Edits to a helical minibinder against MraZ

The target was the bacterial transcriptional regulator MraZ: MASFKGTYVHQLDAKARLAFPSRLRAQIPEGGTLTVSAENCLTFYPAVLWSDMERELATLDPLNPDARDTKRQLFGSAEDVTFDKQGRIPIPFHLRDHAGLTKEVVVMGVGDVIELWDATAWQKRHVRIVADASDIMRRARGGVPHSP

The starting binder had 64 residues: VRSRRERLAAFYEEFIAVLRNTKRVRRARMEAAGASEEDVERVTARDQASIDAVERVLERVRRR

Here is the predicted structure of the unmutated complex.
């Protein structure tokens, strides 16, 4: 089963296609399914994992309106994607819009899945985390409260 | 190295989070459009039913 690691930065081309790093692509030659995340990013699921999820979701009663609405929400945003000869996938506008993807995209292996983040948004998130840790370290080392 | 069950559970946890975000966004859009709290609750109850349905699937996955 796939195990994705690493952080890479690639660019959307003029046709809104994104190259995947070869080290990630090699584990998923068939491509997979791209959809929205709860955060402002996209999640790429290997085809095997997505198929396993579909089988479990199929246990919901197909005549139950709530089960139908649930499937509409989960599948309605999802797009099956395959890699072209240059190792690129197309990213449809509705997915780019959800994640705010413009130019540089962070492609990140997160164990079982791959996440796609707008690079500027990811940098702001990372800088905030580092800044918070630095403030904690600064206070722990002791400021001199009265020293001029 | 996660088991198949653990990978499926993580998958459904993410889907629940997506559905909760959908509910939150729909509420915010309705409120911005001036919808009453009664209408917001009525409409987002459908989002909640979807969340509950996936939570039941997740519980089944975890018990296996």
């Amino acid at each position: 089963m796939a195990s994705f690691k690493g952080t890479y930065v690639h660019q959307l081309d003029a046709k809104a296609r994104l190259a995947f790093p070869s080290r990630l692509r090699a584990q998923i030659p068939e491509g997979g399914t791209l959809t929205v995340s709860a955060e402002n990013c996209l999640t790429f699921y290997p085809a095997v994992l997505w198929s396993d999820m579909e089988r479990e979701l199929a246990t919901l009663d197909p005549l139950n309106p709530d089960a139908r609405d649930t499937k509409r929400q989960l599948f309605g945003s999802a797009e099956d994607v395959t890699f072209d000869k240059q190792g690129r996938i197309p990213i449809p506008f509705h997915l780019r819009d959800h994640a705010g993807l413009t130019k540089e995209v962070v492609v990140m292996g997160v164990g079982d899945v791959i996440e796609l983040w707008d690079a500027t948004a990811w940098q702001k998130r990372h800088v905030r985390i580092v800044a918070d840790a630095s403030d904690i370290m600064r206070r722990a080392r002791g400021g001199v409260p009265h020293s001029p | 190295v996660r088991s198949r069950r653990e990978r499926l559970a993580a998958f459904y946890e993410e889907f629940i989070a997506v559905l909760r975000n959908t509910k939150r966004v729909r509420r915010a859009r309705m409120e911005a459009a001036g919808a009453s709290e009664e209408d917001v609750e009525r409409v987002t109850a459908r989002d909640q039913a979807s969340i509950d349905a996936v939570e039941r699937v997740l519980e089944r996955v975890r018990r296996r």

The site on MraZ combined a hydrophobic patch (Tyr45, Met53, Leu57, Leu60, Leu74) with nearby acidic residues (Asp52, Glu56, Asp66, Asp69, Asp112), and the binder laid two helices against it. All structures and binding changes here were computed predictions, not observations. Each mutant was built on the best design so far, called the reference, and compared with it.

The first mutant had arginine in place of Glu14, a first-helix residue that hydrogen-bonded to the target's Ser37 and the backbone of Ala38. Were the binder to take on this edit, the predicted result would be about the same binding. Arg14 gave up both bonds and lay against the target's Tyr45 and Val113, where its long side chain perhaps made up the difference. The starting design remained the reference.

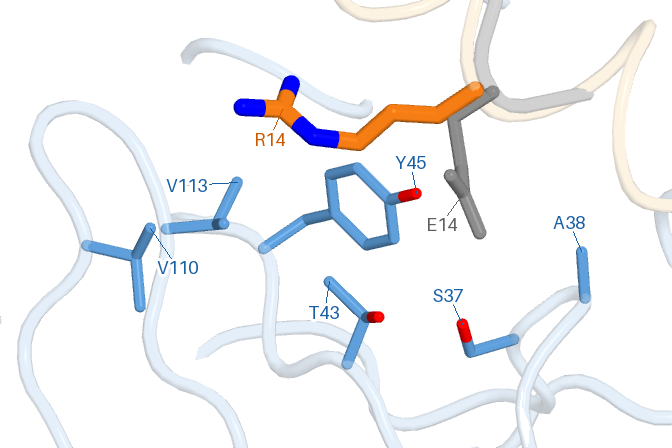
Arginine in place of Glu14 near the target's Ser37, Ala38, Tyr45 and Val113, with the old side chain gray, the new one orange and target residues blue. The close-ups each come from a single predicted structure, whose polar contacts are dashed; the text follows the consensus of the predictions, so the two can differ.

The next mutant had valine in place of Tyr12 and tyrosine in place of Arg26, both in the first helix. Tyr12 rested on the target's Met53 and Glu56 and hydrogen-bonded to the backbone of Met53 and Leu57, while Arg26 had no consistent partner. This variant was expected to bind more weakly than the reference and was dropped. Neither new residue kept a lasting contact, and the binder shifted on the target. Valine was plausibly too short to replace the ring, though the edits were not tested apart.

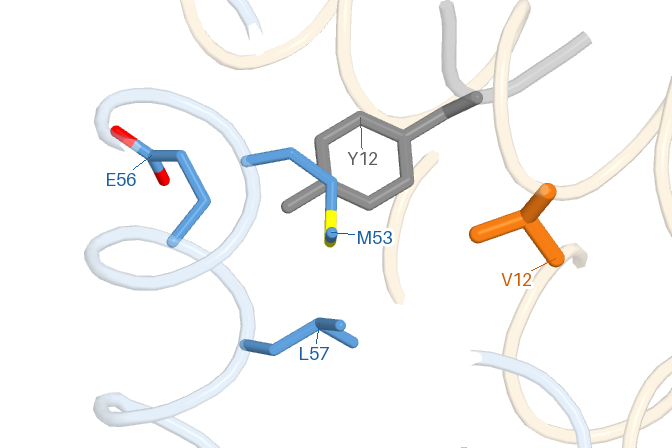
Valine in place of Tyr12, with the target's Met53, Glu56 and Leu57.

Tyrosine then went in place of Phe11, whose ring sat against the target's Tyr45, Trp50 and Met53. As a result, predicted affinity decreased, and the edit was discarded. Tyr11 kept Tyr45 and Met53 but lost Trp50. The added hydroxyl may have been awkward in a tight, largely nonpolar space.

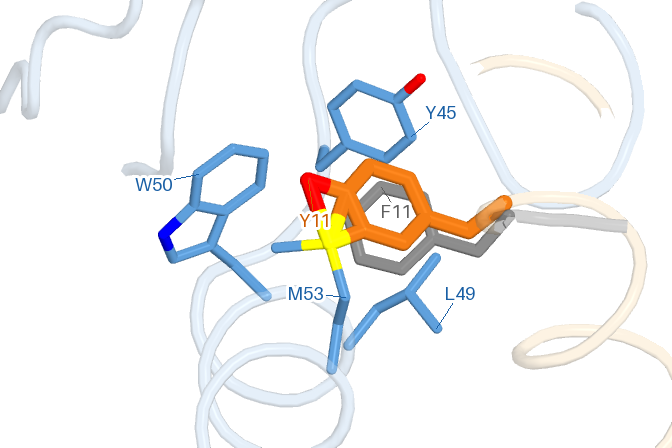
Tyrosine in place of Phe11, with the target's Tyr45, Leu49, Trp50 and Met53.

Another mutant combined serine in place of Arg7 with alanine in place of Val57. From the first helix, Arg7 touched the target's Met1 and Asp112; from the second, Val57 touched the target's Leu60. Together the edits strongly disfavored binding in the model and were not kept. No reliable placement of the binder emerged, so there were no contacts to interpret and neither edit could be singled out.

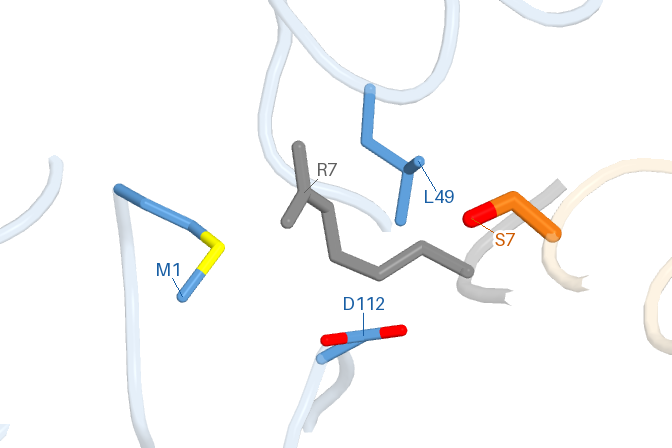
Serine in place of Arg7, with the target's Met1, Leu49 and Asp112.

In the second helix, isoleucine was put in place of Ala53, which only grazed the target's Thr70. The edit boosted predicted affinity, and this mutant became the reference. Ile53 reached the target's Leu60, Asp66 and Ala67, while the binder's Val57 let go of Leu60. The larger hydrophobic side chain probably filled space that a methyl group had left open.

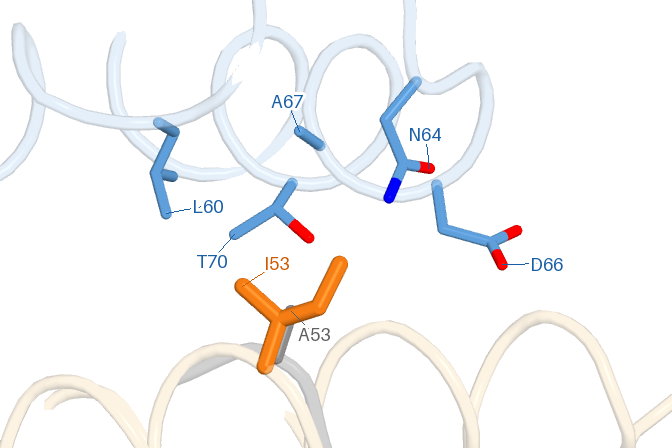
Isoleucine in place of Ala53, with the target's Leu60, Asp66, Ala67 and Thr70.

Tyrosine was tried in place of Glu14, still hydrogen-bonded to the target's Ser37 and Ala38. The computed binding outcome, relative to the reference, was a large loss, and the glutamate stayed. Tyr14 touched and hydrogen-bonded to Ser37 but lost the bond to Ala38. Arginine had lost both bonds at no evident cost, so the contacts did not explain the drop. A rigid ring may have fitted less well than a flexible chain.

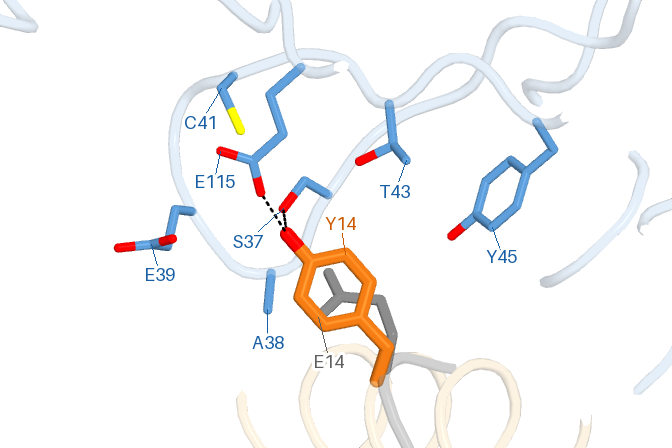
Tyrosine in place of Glu14, with the target's Ser37, Ala38, Tyr45 and Glu115.

The following mutant had aspartate in place of Asn21 and tryptophan in place of Arg46. Asn21, in the first helix, brushed the target's Ala38, and Arg46, in the second, formed a salt bridge with the target's Asp69. Were the binder to adopt both, the expected result would be a loss of binding, so the reference stood. Asp21 remained at the fringe of Ala38, Trp46 found no stable partner, and the binder's Phe11 lost touch with the target's Leu74. The broken salt bridge was a likely cause, but added negative charge near an acidic surface could also have contributed.

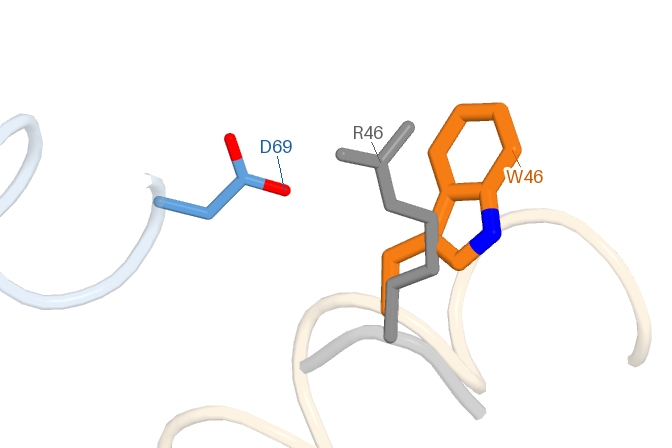
Tryptophan in place of Arg46, with the target's Asp69.

Lysine went in place of Val61, which leaned on the target's Glu56 from late in the second helix. This variant was predicted to bind more weakly and was set aside. Lys61 kept the contact and added a salt bridge to Glu56, but other contacts rearranged. The binder's Phe15 moved off the target's Thr70 toward Trp50 and Met53, its Phe11 left the target's Leu74, and its Arg60 lost a hydrogen bond to the target's Thr59. The new charge pair apparently did not repay these disturbances.

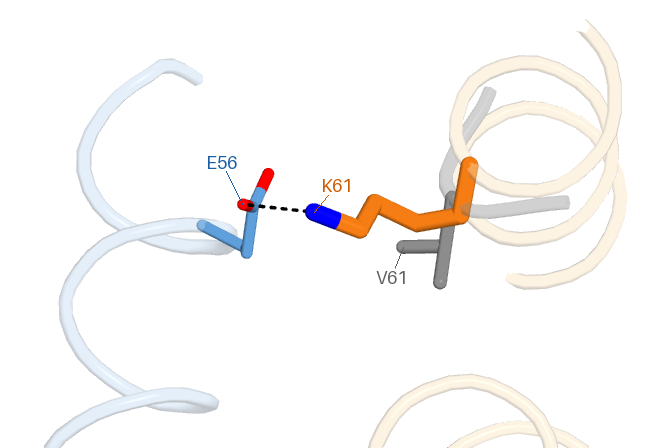
Lysine in place of Val61, with the target's Glu56.

Leucine was then put in place of Ile53, which lay against the target's Leu60, Asp66 and Ala67. With this edit, modelled affinity held, and the reference kept its isoleucine. Leu53 met the same residues, suggesting that hydrophobic bulk mattered more here than the position of the branch.

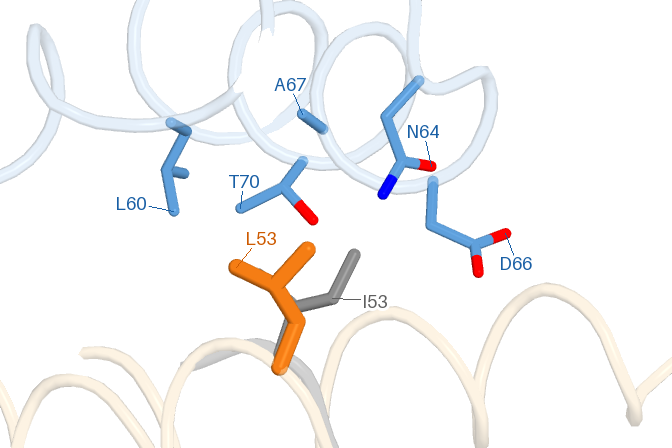
Leucine in place of Ile53, with the target's Leu60, Asp66 and Ala67.

At the binder's C-terminus, histidine went in place of Arg64, which formed a salt bridge with the target's Glu56. The edit had an essentially neutral influence on predicted binding and was not carried forward. His64 made no persistent contact. A salt bridge from a chain end, likely mobile and exposed to water, seemed to be worth little.

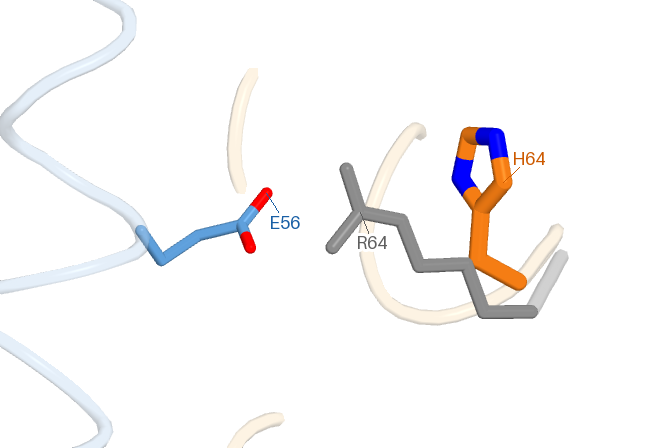
Histidine in place of Arg64, with the target's Glu56.

The next mutant had alanine in place of Arg7, which touched the target's Met1 and Asp112, and valine in place of Asn21, which skimmed the target's Ala38. The pair boosted computed affinity and became the reference. Ala7 still met Asp112, Val21 settled against Ala38, and the binder's Arg4 picked up the target's Met1, although its Ser50 lost a hydrogen bond to the target's Gln73. Alanine favors helices and valine offered a nonpolar surface to Ala38, so either edit could have helped.

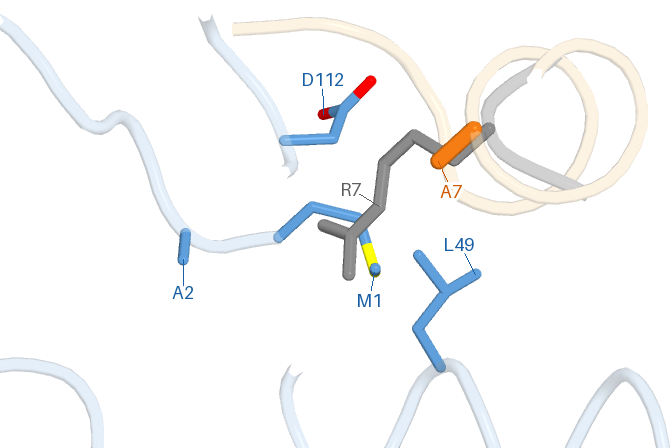
Alanine in place of Arg7, with the target's Met1, Leu49 and Asp112.

Phenylalanine was tried in place of Ala10, a first-helix residue with no regular target contact. Against the reference, the predicted binding outcome was a loss, and the edit was dropped. Phe10 reached the target's Val113, but the binder's Ala7, Phe11 and Phe15 lost the target's Asp112, Leu74 and Thr70, respectively, and the latter two rings took up other partners. The extra bulk may have nudged the helix out of its preferred seat.

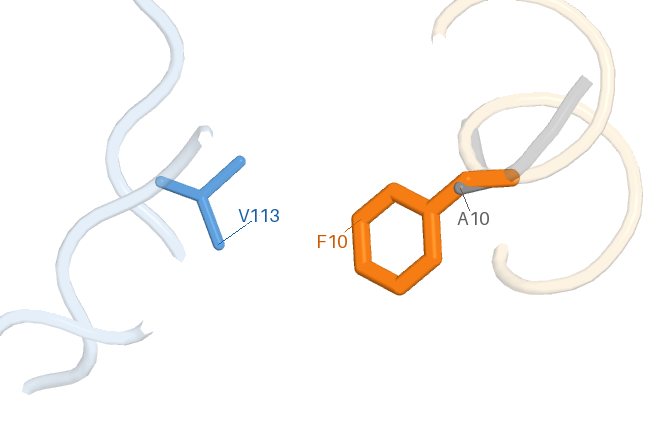
Phenylalanine in place of Ala10, with the target's Val113.

Histidine in place of Arg2 was combined with glutamate in place of Ile53. Arg2, in the N-terminal loop, formed a salt bridge with the target's Asp112, and Ile53 covered the target's Leu60, Asp66 and Ala67. Were the binder to carry both edits, the modelled result would be a large loss of binding, so neither was kept. His2 held Asp112 by a hydrogen bond instead. Glu53 hydrogen-bonded to the target's Asn64 but gave up the hydrophobic packing and brought its charge close to Asp66. Repulsion and lost packing were plausible causes, though the histidine's share was unknown.

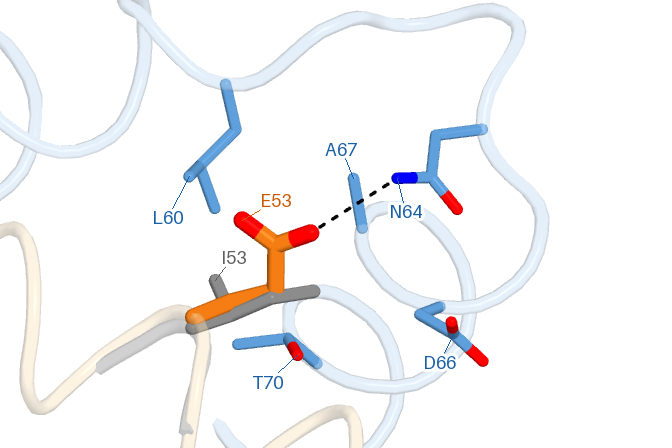
Glutamate in place of Ile53, with the target's Leu60, Asn64, Asp66 and Ala67.

Alanine was then put back in place of Ile53, the partner of the target's Leu60, Asp66 and Ala67. This variant was expected to bind more weakly than the reference, and isoleucine was retained. Ala53 scarcely reached Leu60, and the binder's Ser50 lost its packing against the target's Thr70. The binder's Val57 returned to Leu60, apparently without compensating, which again pointed to a need for hydrophobic bulk at position 53.

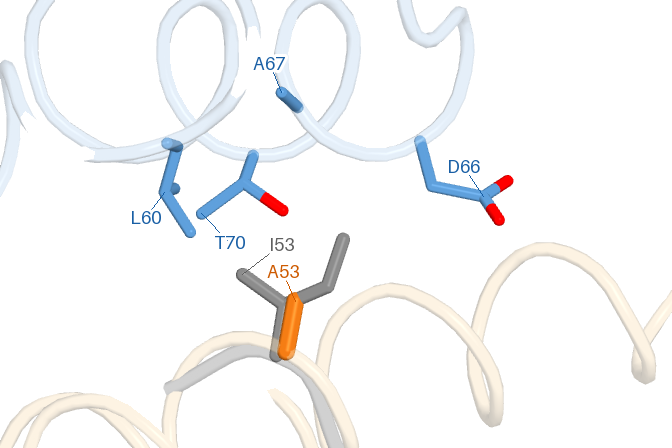
Alanine in place of Ile53, with the target's Leu60, Asp66, Ala67 and Thr70.

Alanine also went in place of Phe11, which by then touched the target's Tyr45, Trp50, Met53 and Leu74. As a result, predicted affinity increased, and this mutant became the reference. Ala11 kept only Tyr45 and Met53, so added contact was not the explanation. Given that the larger tyrosine had done worse than phenylalanine, the space may have been crowded, with alanine letting the helix sit more comfortably.

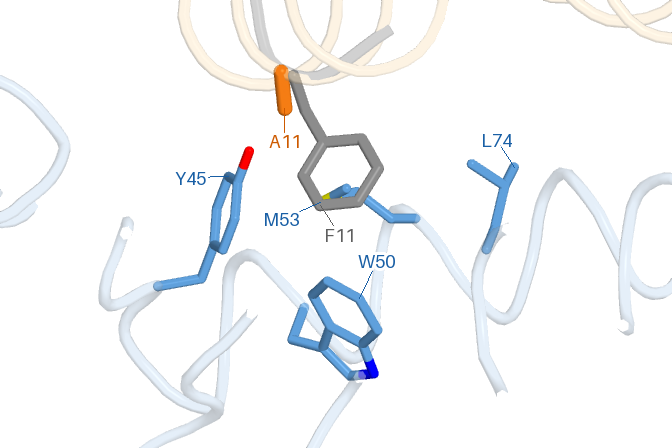
Alanine in place of Phe11, with the target's Tyr45, Trp50, Met53 and Leu74.

A further mutant had phenylalanine in place of Tyr12 and arginine in place of Glu14. Tyr12 lay on the target's Met53, Glu56 and Leu57 and hydrogen-bonded to the Met53 backbone, while Glu14 still bonded to the target's Ser37 and Ala38. Together the edits favored binding in the model and were kept. Phe12 preserved the ring's packing without the hydrogen bond, and Arg14 touched the target's Val113 and formed a salt bridge with Glu115. Arginine alone had been neutral in the starting design, where that bridge was absent, so the gain could have come from the phenylalanine, from arginine in its changed surroundings, or from both.

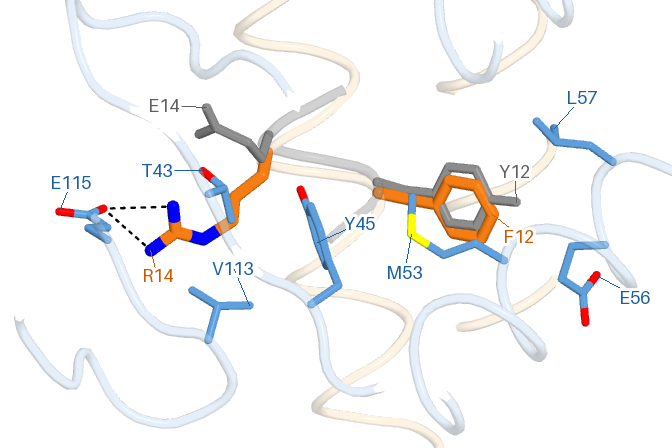
Phenylalanine in place of Tyr12 and arginine in place of Glu14, with the target's Met53, Glu56, Leu57, Val113 and Glu115.

That mutant was the best overall, predicted to bind far better than the start and with a confidently modelled interface. It carried Ala7, Ala11, Phe12, Arg14, Val21 and Ile53: VRSRREALAAAFERFIAVLRVTKRVRRARMEAAGASEEDVERVTARDQASIDIVERVLERVRRR

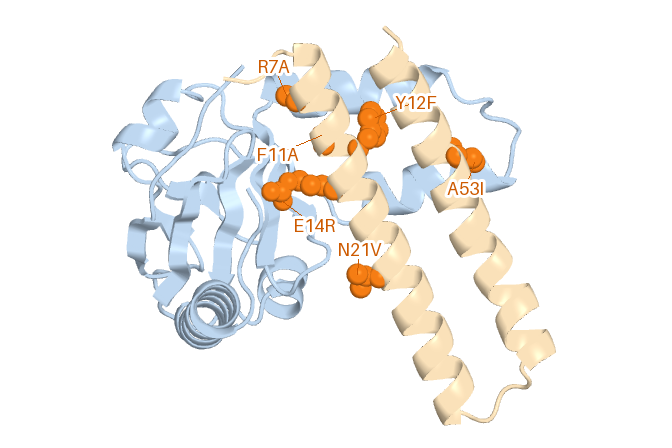
The whole final complex, with the target pale blue, the binder pale orange and side chains that differ from the start as orange spheres.

The predictions favored a binder with hydrophobic side chains sized to the MraZ surface. That meant isoleucine or leucine at binder position 53 against the target's Leu60 and Asp66, an aromatic ring at 12 over Met53, Glu56 and Leu57, and a small residue at 11 facing Tyr45 and Met53. Alanine at 7 and valine at 21 were favored as a pair. The binder's Leu8, Phe15, Val18, Leu19 and Ser50 also carried the interface but were never edited.

Around this core, the favored design paired its Arg2, Arg4, Arg14, Arg46 and Arg60 with the target's Asp112, Asp52, Glu115, Asp69 and Glu56, respectively. Salt bridges did not guarantee a predicted gain, however: the one from Arg64 was dispensable, and lysine did worse than valine at 61. The predictions argued against phenylalanine at binder position 10, tyrosine at 11 or 14, and alanine at 53, and, from a paired edit only, against an acidic side chain facing the target's Asp66.